How does a binder grip a surface where charged side chains, greasy patches and exposed backbone lie side by side? This site on a Streptomyces phosphotransferase family enzyme presents all three across its helices, loops and a strand edge, and each polar group buried there gives up water and needs a new partner.

Target: MARWLAAEGFPASRLVGGLEQPFLIDGHPVTFWRLIVEGDRKATYAELGGVLSDLHSMTVPTGLELPAFDPFGKQELRISKAPIPDDDRVFLRKRWQELRGQFEELRFETPKGPVHGDAHVQNLMVNDRDEVILIDFEAFCFDHPEWDLMVTAVEHYSLGWQTDEQYADFVRAYGRDLYDWHGYDTLRRLQEFGMTTWLMQNVQENEETAAEYRRRIAGLRNDDAPRDWRPW

Starting nanobody: EVQLVESGGGLVQPGGSLRLSCTASGMIDNIRAMGWYRQAPGNQRELAATIRSDGSTFYADSVKGRFTISRDKNTVYLQMNSLKPEDTAVYYCHLRELLEIGVYKYYWGQGTQVTVSS

Structure prediction before any mutation:
């Protein structure tokens, strides 16, 4: 399968051959994008760790302005609009304010730099030339590297979606385990909250989605309970 | 085409030393990391040591304090001291190249045998 992808990377926009686009061909606007032809294998957690360590080691060029990571931006709208019970809406608003307070108390140990903003193994592709490609730079930002470690660590420690070997490969390749940082639980709560509010937008589509939402909201109400959440 | 050429493997007694080297040949513009993985019979390939373009290093716990990785341009070295029978493996040189932002190529050597036996 061929995919049509825009490879817009830090530090500069990348378009075909540096050509200014769009072109006009026969009076119609035309835009060219780099095509990724998927290869036969999936990227590994070792590759994800190595690629993220390289990204986080880069220096942002002087004059390039990147936004900060925004863990809060969509949540208020989701809470207000979602077709959920009023008791849950009240709870989510209260929990959201608690999480903002916890976030304000975080002390990051790392300097700010380039951050992918949505780093997980499904955003790492391998093409037909066995090149490893980091995709989906829509959340690319200037912030602390811990934001790019959050999803993988939470999927392992909280959700149990990765084997011990897979996560160990990630940690060895990256050079650090987020779990050893005192801020891990705050990032876990932020990630779990966001996963729940994302899902709740669709609870009226079918009973399977509604049942998963009920599992997740019950988990948010009990921070210490094991998570029985499913990949969605 | 880039090729990784390894040397320095062999048979050594426990407590001995070996020095592996690996040179990248061909056109390669932007090396972000070089290092070694190893694979003992019946095991998965595991990272032993890596050195990044900024000079930072990583060592697996099983080799830390005994192995030293270093790099001179396109050549990476692994000084292996106080060798143990459990260090017996095929050692594979690896290299990560940055082709453009977000796009990486990995290269692997053919492997060199290290055997630690009395």
């Amino acid at each position: 399968m061929a995919r049509w992808l825009a490879a817009e990377g830090f530090p500069a926009s990348r378009l075909v051959g540096g050509l200014e686009q769009p072109f006009l061909i026969d009076g119609h606007p035309v835009t060219f994008w780099r095509l990724i032809v998927e290869g036969d294998r999936k990227a590994t957690y070792a590759e994800l760790g190595g690629v993220l360590s390289d990204l986080h080691s880069m220096t942002v060029p002087t004059g390039l302005e990147l936004p900060a990571f925004d863990p809060f931006g969509k949540q208020e709208l989701r809470i207000s609009k979602a077709p959920i019970p009023d008791d849950d809406r009240v709870f989510l608003r209260k929990r959201w304010q608690e999480l903002r307070g916890q976030f304000e108390e975080l002390r990051f140990e790392t300097p700010k730099g380039p951050v992918h903003g949505d780093a997980h193994v499904q955003n790492l592709m391998v093409n037909d030339r066995d090149e490893v490609i980091l995709i989906d730079f829509e959340a690319f930002c200037f912030d602390h590297p811990e934001w790019d470690l959050m999803v993988t660590a939470v999927e392992h420690y909280s959700l149990g979606w990765q084997t011990d070997e897979q996560y160990a490969d990630f940690v060895r390749a990256y050079g650090r385990d987020l779990y050893d940082w005192h801020g891990y639980d705050t990032l876990r709560r932020l990630q779990e909250f966001g996963m729940t509010t994302w899902l709740m937008q669709n609870v009226q589509e079918n009973e399977e989605t509604a049942a998963e939402y009920r599992r997740r909201i019950a988990g948010l109400r009990n921070d210490d309970a094991p998570r029985d959440w499913r990949p969605w | 085409e880039v090729q990784l050429v390894e040397s320095g493997g062999g048979l050594v007694q426990p407590g001995g030393s070996l020095r592996l080297s690996c040179t990248a040949s061909g056109m390669i513009d932007n090396i972000r990391a070089m290092g070694w993985y190893r694979q003992a019979p019946g095991n998965q390939r595991e990272l032993a040591a890596t050195i990044r373009s900024d000079g930072s290093t990583f060592y697996a716990d099983s080799v830390k304090g005994r192995f030293t990785i270093s790099r001179d341009k396109n050549t990476v070295y692994l000084q292996m001291n106080s060798l143990k029978p459990e260090d017996t493996a095929v050692y594979y040189c690896h290299l990560r190249e940055l082709l453009e932002i977000g796009v990486y190529k990995y290269y692997w050597g053919q492997g060199t045998q290290v055997t630690v036996s009395s």

All structures and binding outcomes here are computational predictions, not measurements. Numbering is sequential along each chain, without an antibody scheme. Each trial mutates the incumbent, the best binder so far.

Trial 1. Binder R32, in CDR1, forms a salt bridge with target D54. Binder Y104, in CDR3, rests against target V51 and hydrogen-bonds to D54 and the V132 backbone. Are R32L and Y104R together likely to harm binding?

Result: Yes, the predicted harm is large, and no reliable bound arrangement emerges. Disturbing two partners of D54 may explain it, but their effects cannot be separated.

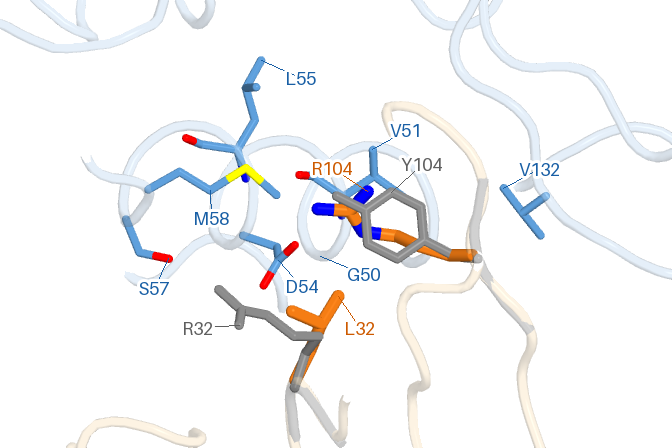
R32L and Y104R overlaid on the earlier pose, with old side chains gray, new ones orange and target residues, including V51 and D54, blue. In every panel, a dashed line is a polar contact in that particular model; a bond that most other predictions lack is treated as absent in the text.

Trial 2. In CDR3, binder G102 and Y104 pair backbone to backbone with target L134 and V132. Is a variant with G102Y and Y104M expected to bind better or worse?

Result: Far worse, with no dependable predicted complex. Methionine lacks a side-chain donor for target D54, and tyrosine may crowd position 102; either could be responsible.

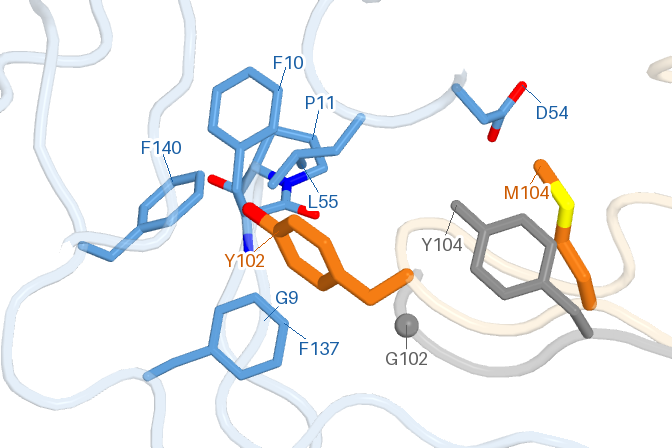
G102Y and Y104M overlaid on the earlier pose, near target F10, D54 and F137.

Trial 3. Binder F58, in CDR2, lies against target R172. Should F58N strengthen or weaken the complex?

Result: It strengthens the modelled complex and joins the incumbent. N58 hydrogen-bonds to the target R172 backbone and touches G175, while binder framework residue E46 gains a salt bridge with R172. A small amide probably suits this exposed backbone better than a nonpolar ring.

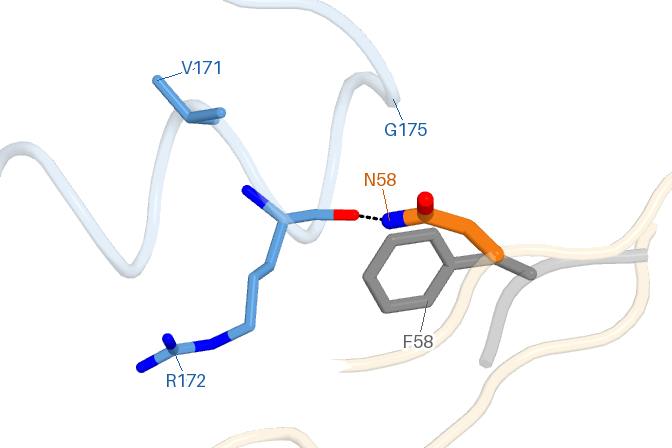
F58N beside target V171, R172 and G175.

Trial 4. Binder R32 pairs its positive charge with target D54. Is R32Y alone likely to be harmful?

Result: Yes, predicted binding falls sharply, and the binder cannot be placed with confidence. Tyrosine offers bulk and a hydrogen-bond donor, so the missing ingredient is probably arginine's charge or flexible reach.

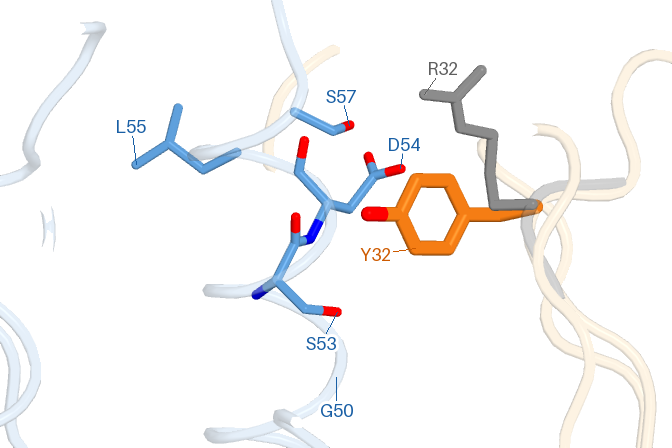
R32Y overlaid on the earlier pose, near target S53, D54 and S57.

Trial 5. In CDR3, binder I101 touches target E8, F10 and M58, while binder Y104 meets V51, D54 and V132. Would I101P with Y104T bind better or worse?

Result: Far worse in the prediction, which finds no convincing fit. Proline may distort the loop beside its backbone pairing, and threonine is probably too short to replace the ring.

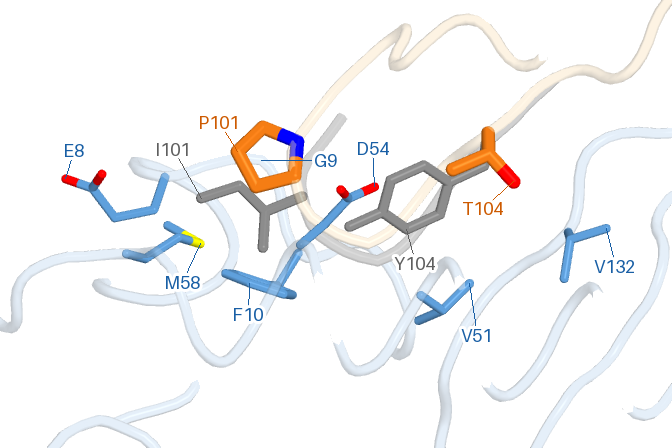
I101P and Y104T with target F10, V51, D54 and M58.

Trial 6. Binder I101 sits against target F10 and its neighbours, and binder K105, also in CDR3, hydrogen-bonds to the target R129 backbone. Should I101Y plus K105D strengthen or weaken the complex?

Result: They greatly weaken the predicted complex, leaving its geometry uncertain. Tyrosine may be too bulky, or aspartate may be repelled by target D130 and E131.

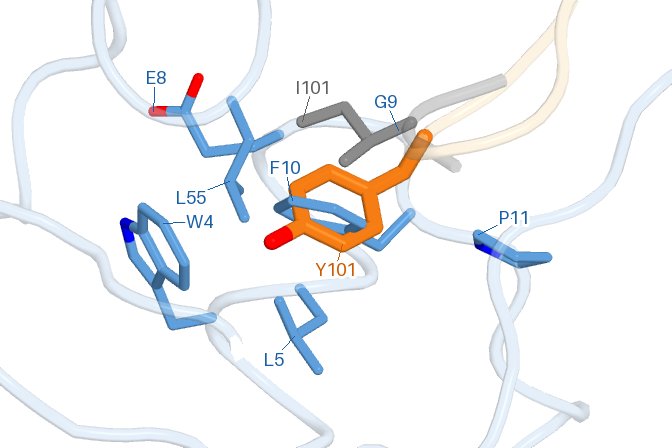
I101Y overlaid on the earlier pose, near target L5, E8 and F10.

Trial 7. R32H and I101H replace the binder residues contacting target D54 and the F10 patch, respectively. Is this pair likely to hurt binding?

Result: Yes, computed binding is much poorer, without a trustworthy pose. Histidine is shorter than arginine and mostly uncharged, so it probably loses the salt bridge; it is also more polar than isoleucine.

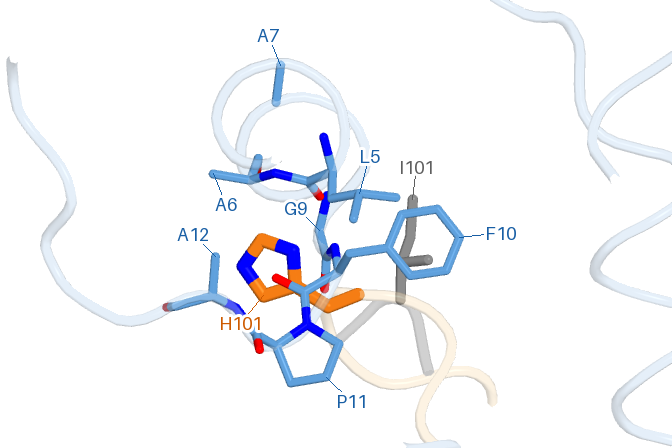
I101H overlaid on the earlier pose, near target L5, F10 and P11.

Trial 8. Binder I28, in CDR1, has no consistent target contact, while binder Y104 engages target V51, D54 and V132. Would I28T with Y104W bind better or worse?

Result: Better; predicted binding improves, and both mutations are kept. W104 preserves tyrosine's contacts and also reaches target L134. Binder R96 gains a salt bridge with D54, and binder Y106 a hydrogen bond to the target E47 backbone. The larger ring plausibly fills more space while still donating to D54, though I28T may contribute.

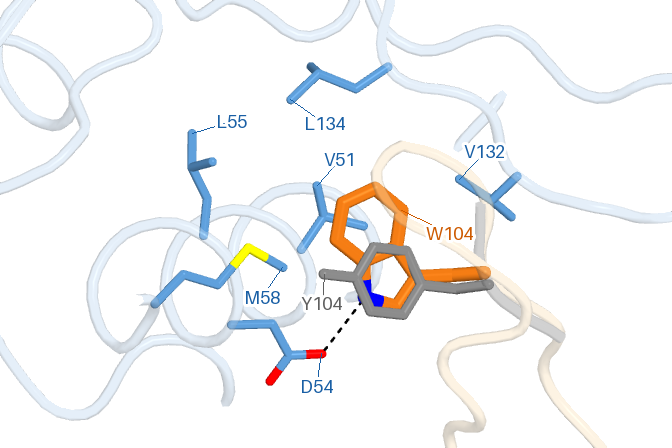
Y104W among target V51, D54, V132 and L134.

Trial 9. Binder R96, in CDR3, bonds to the target G50 backbone and pairs with D54; binder G102 pairs with target L134. Should R96N and G102I strengthen or weaken the complex?

Result: They severely weaken it in the model, and no clear binding mode remains. Asparagine's lack of charge and reach is a plausible cause, but isoleucine's share is unknown.

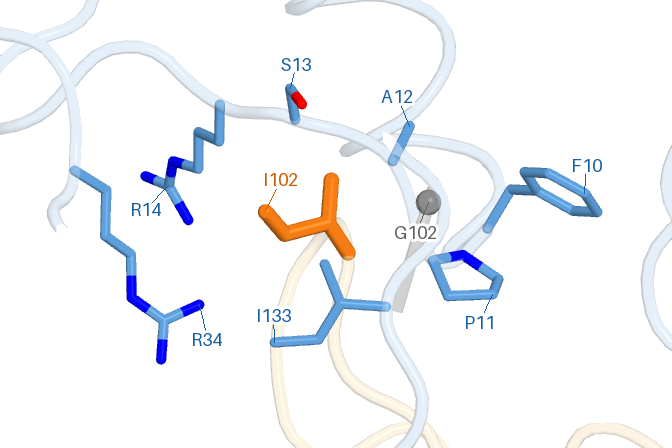
G102I near target F10, A12, R34 and I133.

Trial 10. Binder G102 holds target L134 through backbone alone. Is G102V likely to be harmful?

Result: No, it is predicted to be about neutral, and the incumbent keeps glycine. V102 retains the backbone bond and touches target A12 and F137, while binder I101 reaches target L15. A small branched side chain apparently fits, although the added contacts bring no evident benefit.

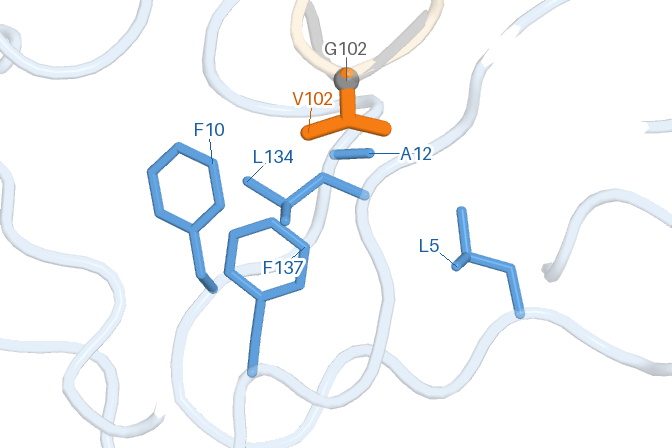
G102V beside target A12, L134 and F137.

Trial 11. In the incumbent's CDR3, E100 has no persistent target contact, while W104 lies against target V51 and L134 and bonds to D54. Would E100G with W104I bind better or worse?

Result: Worse; predicted binding drops steeply. I104 keeps target V51 and the V132 backbone bond but loses D54 and L134, and G100 makes no lasting contact. Binder L98 gains contact with D54, but binder N58, V103 and Y106 each lose an interaction. Losing tryptophan's ring and donor seems important, though glycine could also loosen the loop.

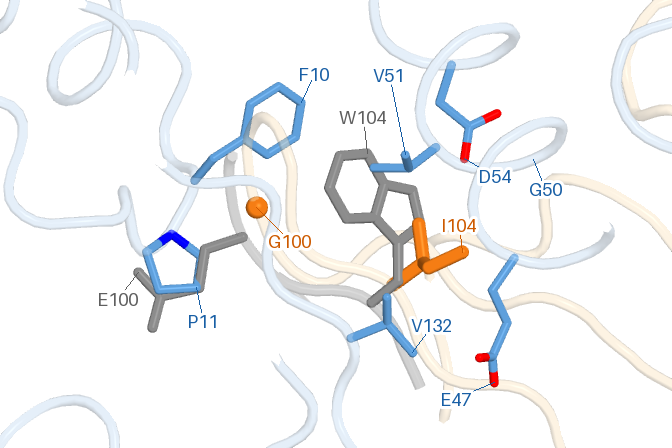
E100G and W104I with target F10, V51, D54 and V132.

Trial 12. Binder R96 engages target G50 and D54, and its CDR3 neighbour L98 leans on target M58. Should R96Y plus L98I strengthen or weaken the complex?

Result: The computed complex is far weaker, with no settled orientation. Tyrosine cannot keep the salt bridge, which may matter more than the altered branching at 98.

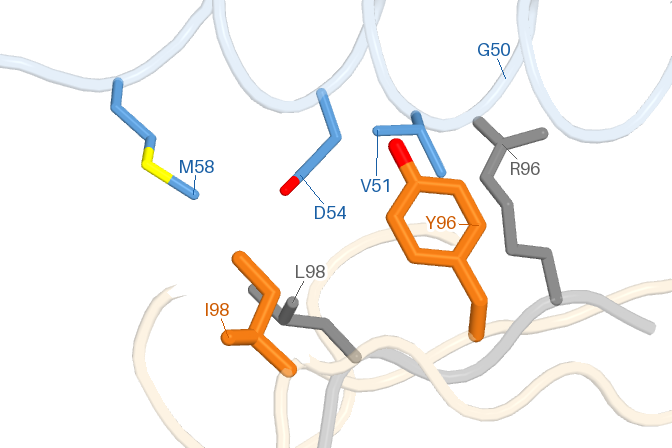
R96Y and L98I near target G50, D54 and M58.

Trial 13. Binder R52, in CDR2, hydrogen-bonds to the backbone of target A173 and Y174, while binder R96 spans target G50 and D54. Are R52F and R96W likely to do harm?

Result: Yes, a large loss is predicted, with no credible docking. Both rings are uncharged and probably replace arginine's polar bonds poorly; neither mutation can be singled out.

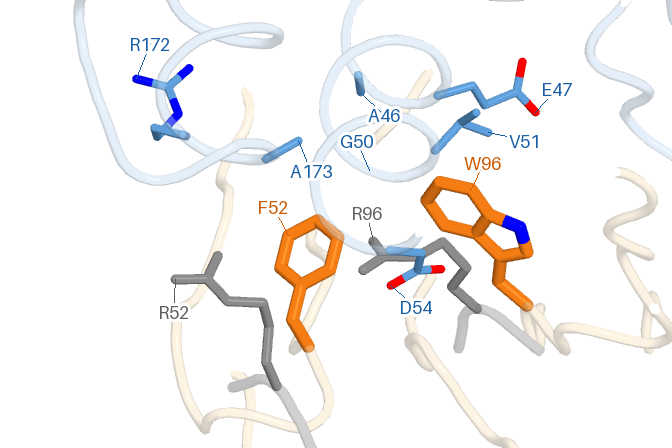
R52F and R96W near target G50, D54 and A173.

Trial 14. Binder R52 bonds to the target backbone at A173 and Y174, whereas binder E97, in CDR3, has no regular target partner. Would R52K with E97Q bind better or worse?

Result: Better, by prediction, and both enter the incumbent. K52 keeps the Y174 bond and trades A173 for target S53, although binder N58 loses its bond to R172. Lysine may fit between these acceptors more easily, or removing a negative charge may help near an acidic surface.

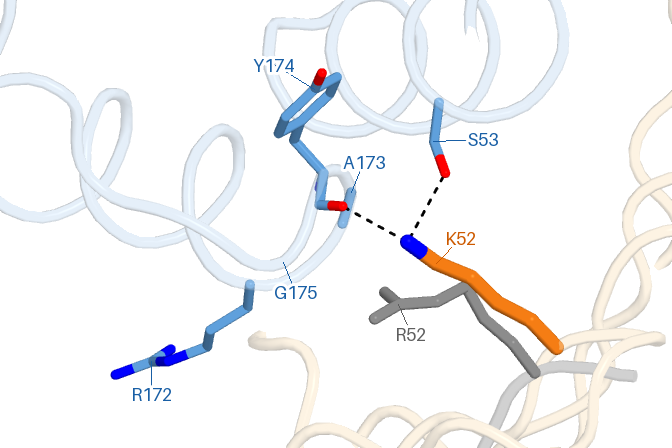
R52K among target S53, A173 and Y174.

Trial 15. Binder Y106, in CDR3, lies against target E47 and V132 and bonds to the E47 backbone. Should Y106W strengthen or weaken the complex?

Result: Neither; predicted binding is about the same, and tyrosine stays. W106 touches both residues without the hydrogen bond, and binder K105 loses contact with target E131. Aromatic packing may matter more here than the hydroxyl.

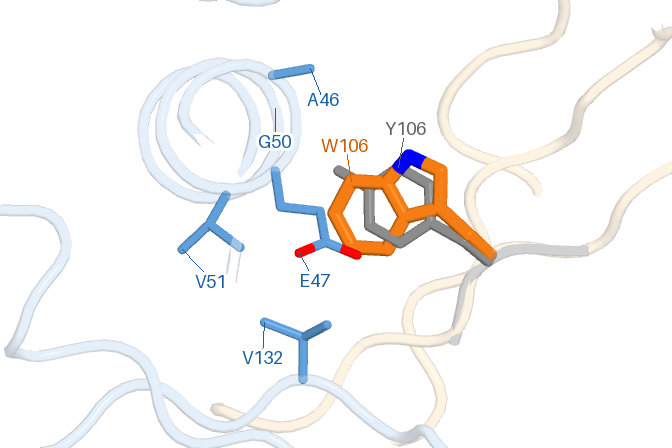
Y106W beside target E47, V51 and V132.

The best design comes from trial 14 and carries I28T, R52K, F58N, E97Q and Y104W. It is predicted to bind far better than the starting nanobody, with a confidently modelled interface.

Final design: EVQLVESGGGLVQPGGSLRLSCTASGMTDNIRAMGWYRQAPGNQRELAATIKSDGSTNYADSVKGRFTISRDKNTVYLQMNSLKPEDTAVYYCHLRQLLEIGVWKYYWGQGTQVTVSS

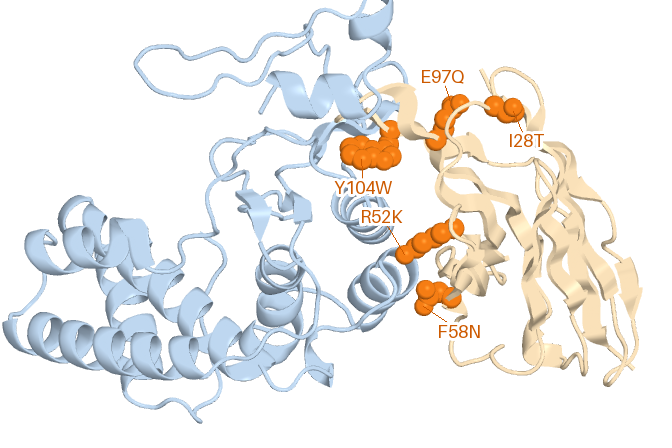
The final complex, with the target pale blue, the binder pale orange and side chains that differ from the start as orange spheres.

The predictions favor a binder that surrounds target D54 with arginines at 32 and 96 and an aromatic hydrogen-bond donor, preferably tryptophan, at 104. The binder backbone at 102 and 104 pairs with the target strand at L134 and V132, while hydrophobic binder residues L98 and I101 cover target M58, L5 and F10. In CDR2, the favored side chains are polar: lysine at 52 and asparagine at 58, although the latter has no steady contact in the final complex. Binder position 102 accepts glycine or valine, and 106 tyrosine or tryptophan.

The predictions argue against removing the positive charges around D54 or giving up the ring at 104. Proline or aromatic residues at binder 101 and aspartate at 105 also appear only in much poorer designs. Among these warnings, only the one for R32 rests on a single mutation; the others come from pairs and are less certain.